The target is a DUF6957 domain-containing protein from Pseudomonas.

Target sequence: MNLAGLVELLSGGERLPGCELAHSDAVALVGFYFPGRAYCLVADWTVVDIAVSPRQLKAVVRRGVTPTLVNALCVIHDSKGRFPRGHWVRTSLGVSFTHDCLFETKNTVYVLMGPGRRVRTDLDVAQSLY

Starting binder: QRLSYEEFLRMLEEDGGGHTEAIAEIRRIIRYERAAIAEAAAAGIDVTPEDEELYGPYPANPAVAAPNIELHRELRELQELQ

The two are predicted to dock like this:
Amino acid sequence: MNLAGLVELLSGGERLPGCELAHSDAVALVGFYFPGRAYCLVADWTVVDIAVSPRQLKAVVRRGVTPTLVNALCVIHDSKGRFPRGHWVRTSLGVSFTHDCLFETKNTVYVLMGPGRRVRTDLDVAQSLY
Amino acid sequence: QRLSYEEFLRMLEEDGGGHTEAIAEIRRIIRYERAAIAEAAAAGIDVTPEDEELYGPYPANPAVAAPNIELHRELRELQELQ
């Protein structure tokens, strides 16, 4: 058990501004760059980078993903109605992260609204939480 | 190896404070966990001890659970390469 690592994951890291647009403009942004894709606006988010070995990095790259996920405490709006407003979400590994706020997974583009954090953690710490 | 969220909350509170954001976040997760368990129970869906240990308390709706299920599969695959 790595208590210090868990505390860092939940409350540490670098502060980032995220998407500063109004919600309607944020929807327009994601629709422009990812037309036709399911999207989900979230708040109180943390981008989590997982420290991986070169062997592990090769494996994620082969699958078309990065060793990065997002925890968010608050869904604002899901384009497909899958995630109720106010629900927390933990994403699958990201495909891309662009425009400082568009976090793409294979199934959803998450729009990171307002201030959030970015933290690097070890794999065992990331697996310690659901 | 893995802590329940209630055990983690207790450890943070005993560690002497200064963990306000972490405590708030873990309390929100616990609230959603309990709501998900109650929804599953109301729907008559079994959550086996093995499923809870591996994946945590999933909502009964697969669409809501899908990102977290996929993440845990991905993380397990990485762990196997250590």

Every structure and binding outcome here is a computed prediction, with no affinity measurement behind it.

Problem: What happens when the binder has leucine in place of Glu21 (helix 2) and arginine in place of Glu53 (helix 3)?

Solution: The pair outperforms the start in silico and becomes the working design. Position 21 trades a salt bridge with target Arg15 for a graze of Ser11, while position 53 loses its faint touch on target Tyr130. These contacts don't explain the gain.

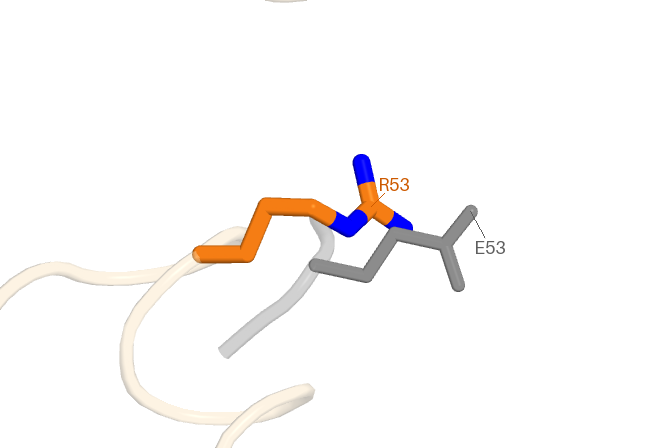
Arginine in place of Glu53, old binder overlaid on the new pose, with the old side chain gray, the new orange, and no target residue (otherwise blue) near enough to draw. In every panel, a dashed line is a polar contact in that particular model; the discussion ignores those that don't recur across predictions.

Problem: How does leucine in place of Glu77, on helix 4, fare?

Solution: It underperforms the working design in silico. Glu77 forms a salt bridge with target Arg63, which uncharged leucine only brushes.

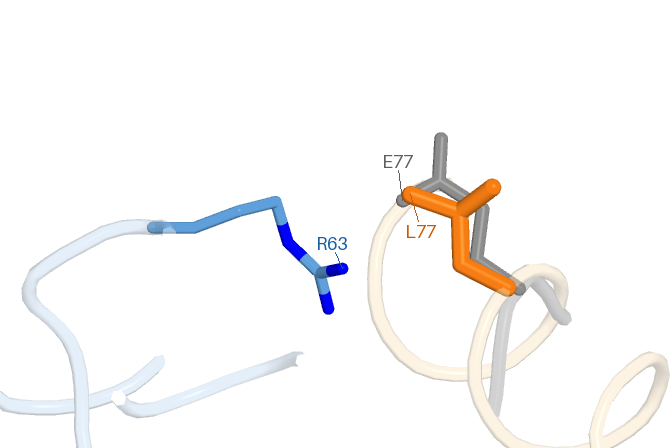
Leucine in place of Glu77, beside target Arg63.

Problem: And glutamine in place of Glu77?

Solution: This also underperforms, so Glu77 stays. Glutamine has nearly glutamate's shape but loses the bridge to target Arg63, suggesting that the charge is what counts.

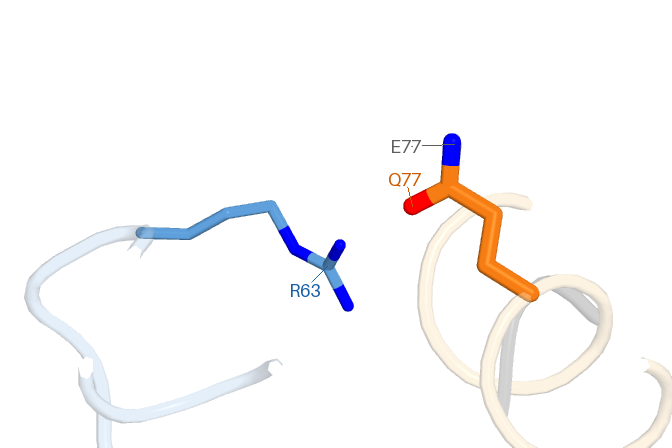
Glutamine in place of Glu77, beside target Arg63.

Problem: What about lysine in place of Gln1, at the binder's N-terminus, with glutamate in place of Leu81 on helix 4?

Solution: The combination underperforms in silico. Lys1, like glutamine, hardly reaches the target, and Glu81 keeps leucine's contact with target Gln56 while adding Ala59. Neither mutation is an obvious culprit.

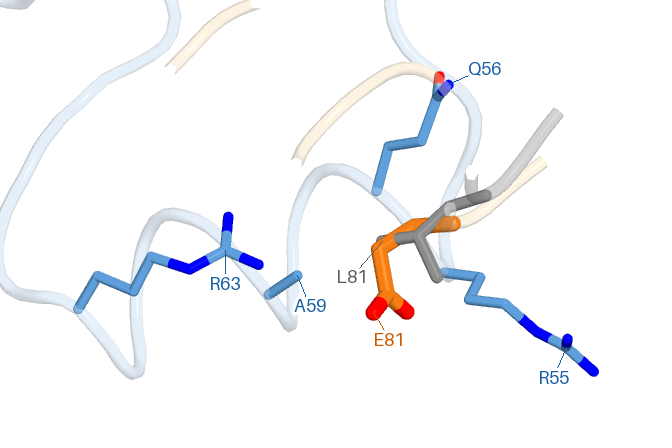
Glutamate in place of Leu81, with target Arg55, Gln56, Ala59 and Arg63.

Problem: What does aspartate in place of Gln1 do?

Solution: It outperforms the working design in silico and is kept. Asp1 gives up a light touch on target Met1 and has no stable partner. The benefit may be indirect, since neighbouring binder Arg2 gains a hydrogen bond to the backbone of target Tyr130.

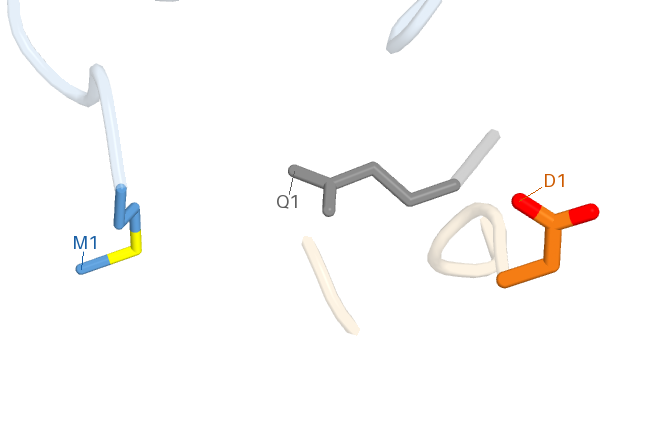
Aspartate in place of Gln1, near target Met1.

Problem: How does helix 2 take leucine in place of Tyr32?

Solution: This step outperforms in silico, and Leu32 joins the working design. Tyrosine hydrogen-bonds to target Asp44 and rests on Leu73; leucine drops the bond and nestles against target Leu73 and Trp88. That greasy patch probably suits a compact hydrophobic side chain.

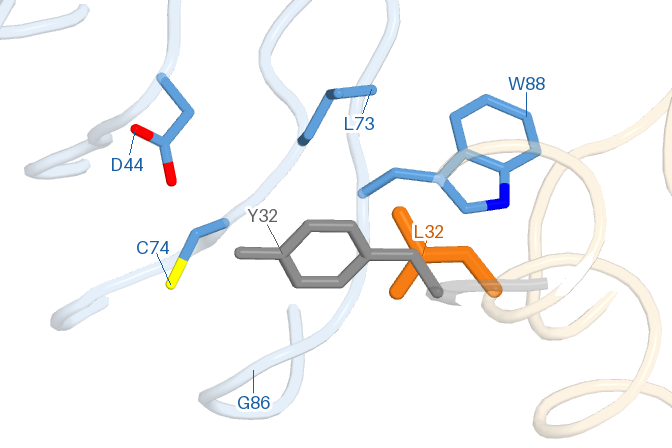
Leucine in place of Tyr32, with target Asp44, Leu73 and Trp88.

Problem: What follows from leucine in place of Arg28 (helix 2) plus histidine in place of Leu81?

Solution: In silico, the pair underperforms by a wide margin. Leu28 still meets target Leu73 but loses arginine's salt bridge to Asp44, while His81 adds target Arg55 and Ala59 to the Gln56 contact. The lost bridge is a plausible cause, though this step cannot separate the mutations.

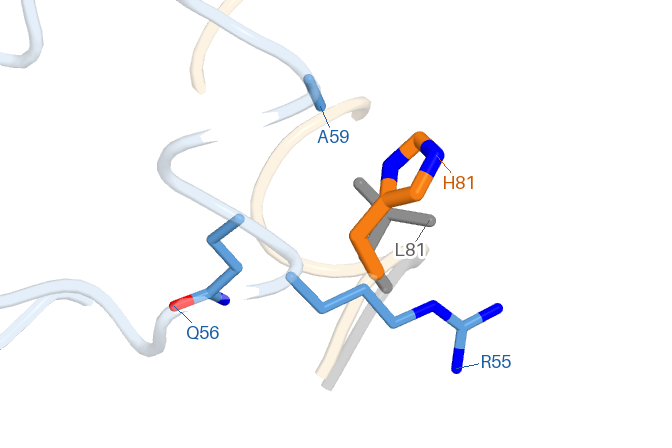
Histidine in place of Leu81, with target Arg55, Gln56 and Ala59.

Problem: What if helix 4 carries lysine in place of Glu74?

Solution: The variant heavily underperforms in silico. Glu74 lies against target Leu93 and hydrogen-bonds to its backbone, an acceptor role that lysine's side chain cannot fill. That may be the reason, but the new complex is too uncertain to interpret.

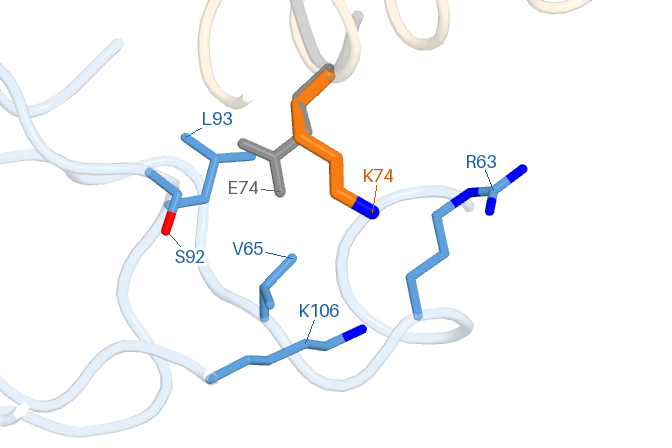
Lysine in place of Glu74, with target Arg63, Ser92, Leu93 and Lys106.

Problem: Where does asparagine in place of Arg28 leave the binder?

Solution: It underperforms badly in silico. The short, neutral side chain loses the salt bridge to target Asp44 and scarcely reaches Leu73. Arginine's length and charge both seem useful, which fits the earlier leucine variant too.

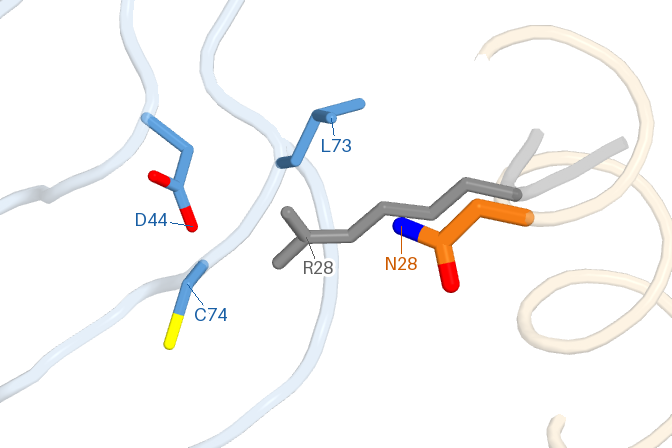
Asparagine in place of Arg28, with target Asp44, Leu73 and Cys74.

Problem: How about asparagine in place of Leu71, midway along helix 4?

Solution: This greatly underperforms the working design in silico. Leu71 sits among target Leu69, Arg90, Ser92 and Leu93, where a polar amide is probably costly to bury. The variant cannot be placed reliably on the target, so its contacts are unknown.

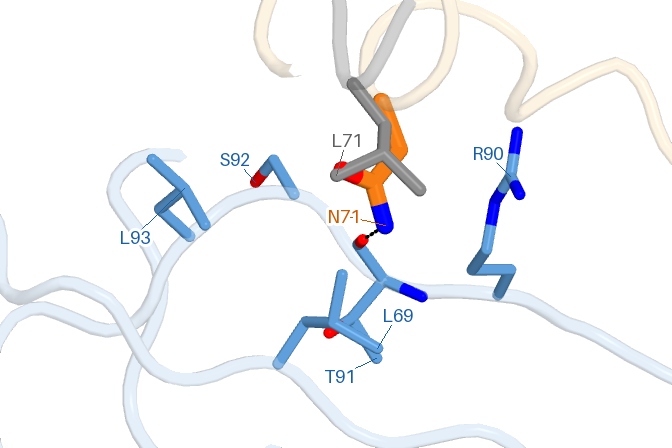
Asparagine in place of Leu71, with target Leu69 and Arg90 through Leu93.

Problem: What comes of aspartate in place of Glu25 and methionine in place of Ile26, both on helix 2?

Solution: Together they underperform sharply in silico. Both original residues lean on target Leu10. Met26 still does and also reaches Leu129, but the shorter Asp25 only skims target Leu10 and Ser11. Either mutation could be responsible.

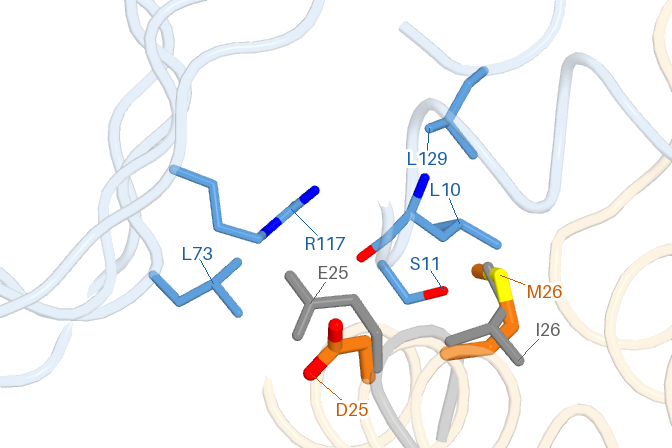
Aspartate in place of Glu25 and methionine in place of Ile26, with target Leu10, Ser11 and Leu129.

Problem: How do glutamine in place of Glu39 (helix 2) and glutamate in place of Ala63 (helix 4) compare with the working design?

Solution: They underperform it in silico. Position 39 loses its hydrogen bond to target His87, while position 63 stays against target Arg82 without gaining a salt bridge. The missing bond may matter, but its effect isn't isolated.

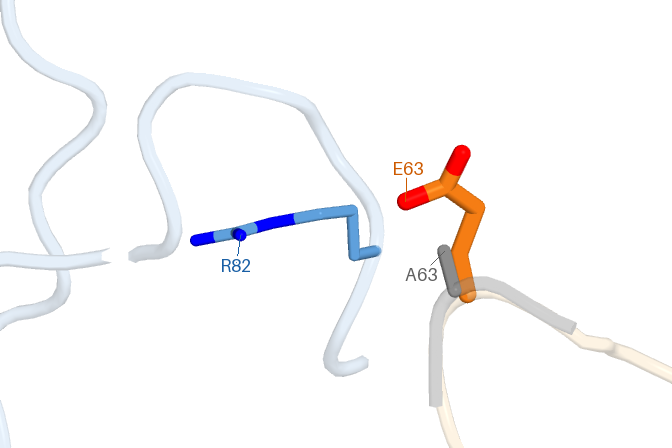
Glutamate in place of Ala63, beside target Arg82.

Problem: What does serine in place of Leu71 bring?

Solution: It underperforms steeply in silico. Serine hydrogen-bonds to the backbone of target Thr91 and still touches Arg90, but lets go of Leu69, Ser92 and Leu93. Taken with asparagine, this suggests the site needs hydrophobic bulk more than a hydrogen bond.

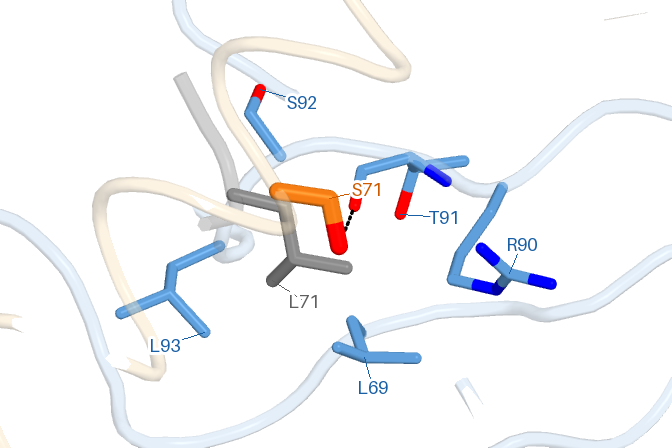
Serine in place of Leu71, with target Leu69 and Arg90 through Leu93.

Problem: And arginine in place of Gln79, late in helix 4?

Solution: The result is about level in silico, so Gln79 remains. Its hydrogen bond to target Gln127 gives way to glancing contacts with Gln56, Leu123 and Gln127, so that bond appears dispensable.

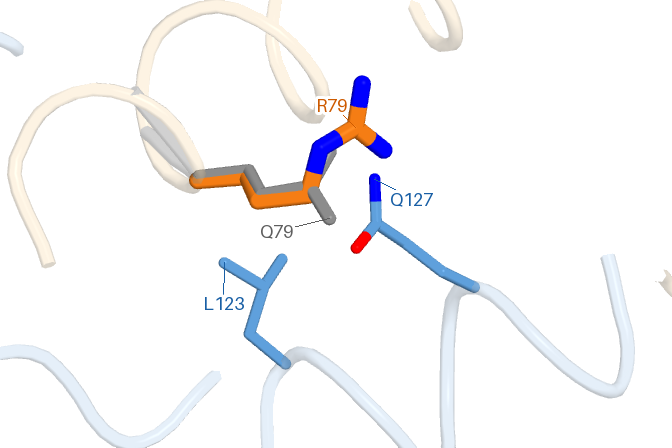
Arginine in place of Gln79, with target Leu123 and Gln127.

Problem: What happens with valine in place of Glu52 (helix 3) and alanine in place of Val64 (helix 4)?

Solution: This step outperforms in silico, and both mutations carry forward. Val52 stays against target Trp88 without glutamate's hydrogen bond, while Ala64 loosens valine's contact with target Phe83. A nonpolar neighbour may suit the tryptophan ring, though neither mutation can be credited alone.

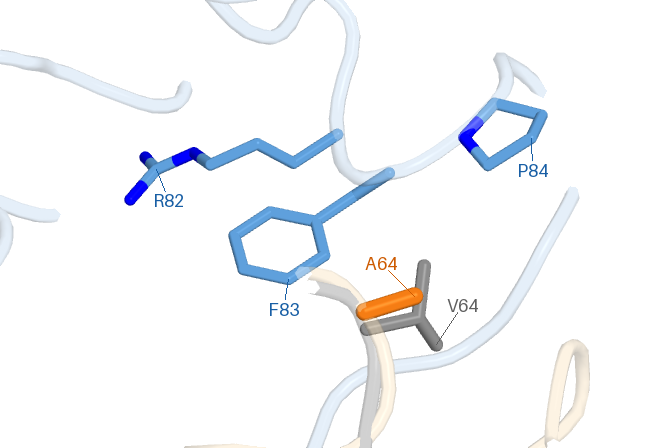
Alanine in place of Val64, with target Arg82, Phe83 and Pro84.

Problem: What about glutamate in place of Leu21, restoring the starting residue?

Solution: It roughly ties in silico, and the working design keeps Leu21. The salt bridge to target Arg15 returns where leucine makes only faint contact, yet it seems to add little, perhaps because water competes for both charges.

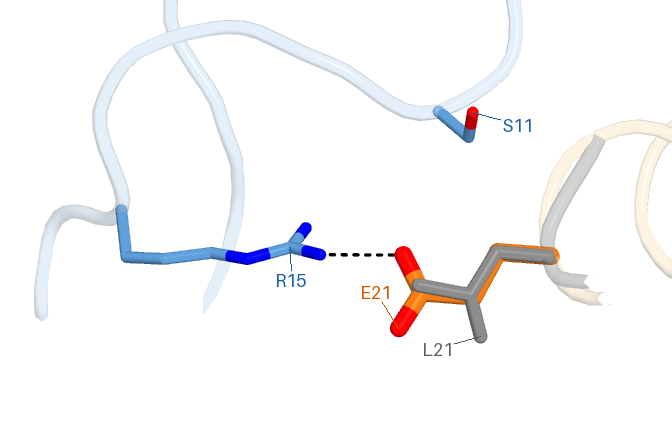
Glutamate in place of Leu21, with target Ser11 and Arg15.

Problem: How does aspartate in place of Glu25 fare alongside methionine in place of Tyr58, in the loop before helix 4?

Solution: The pair underperforms severely in silico. Asp25 leaves target Leu10 to hydrogen-bond with Ser11, and Met58 loses tyrosine's hold on target Pro84 and His87. Binder Arg28 also loses its bridge to target Asp44. Both Asp25 variants do poorly, but each carries a second mutation.

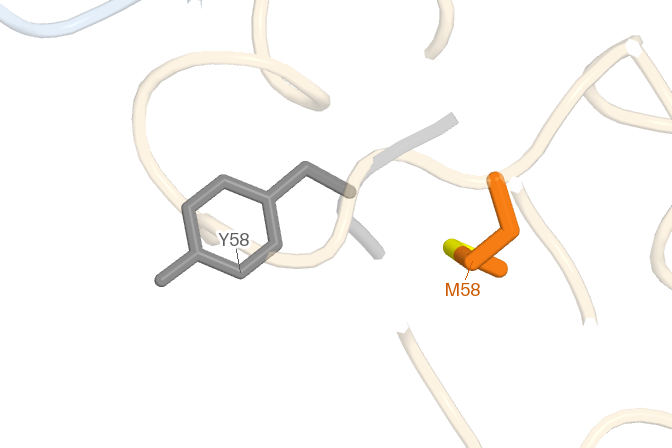
Methionine in place of Tyr58, old binder overlaid on the new pose, with no target residue near enough to draw.

The best design overall carries Asp1, Leu21, Leu32, Val52, Arg53 and Ala64, and it far outperforms the start in silico.

Final binder: DRLSYEEFLRMLEEDGGGHTLAIAEIRRIIRLERAAIAEAAAAGIDVTPEDVRLYGPYPANPAAAAPNIELHRELRELQELQ

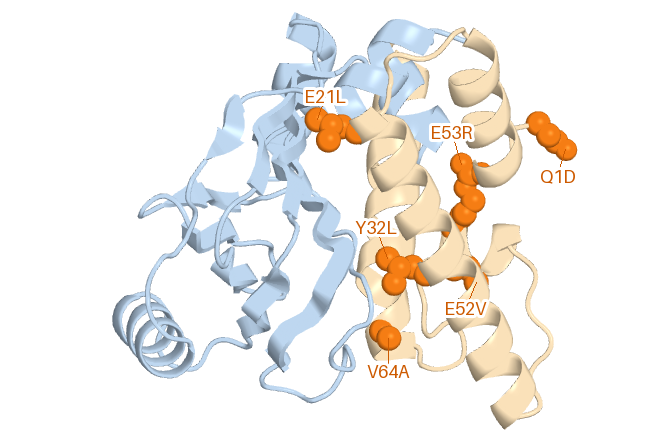
The final complex, target pale blue and binder pale orange, with side chains that differ from the start as orange spheres.

So what does this target want? On binder helix 4, the predictions favor hydrophobic bulk at 71 against target Leu69 and Leu93, glutamate at 74 for the backbone of target Leu93, and a negative charge at 77 facing target Arg63. On helix 2, they favor a long, positive side chain at 28 to reach target Asp44, and leucine at 32 beside target Leu73 and Trp88. A nonpolar residue at 52 may help cover the same tryptophan.

Binder Glu25 and Ile26 on target Leu10, and binder Glu39 and Tyr58 at target His87, look worth keeping, though the evidence comes from paired mutations. Binder Tyr5, Phe8 and Leu12 add hydrophobic contacts that no step tests.

The predictions argue against small polar residues at 71, a positive charge at 74, and neutral replacements at 28 or 77. Polar contacts need judging one by one: those at 21 and 79 can go with little change in predicted binding.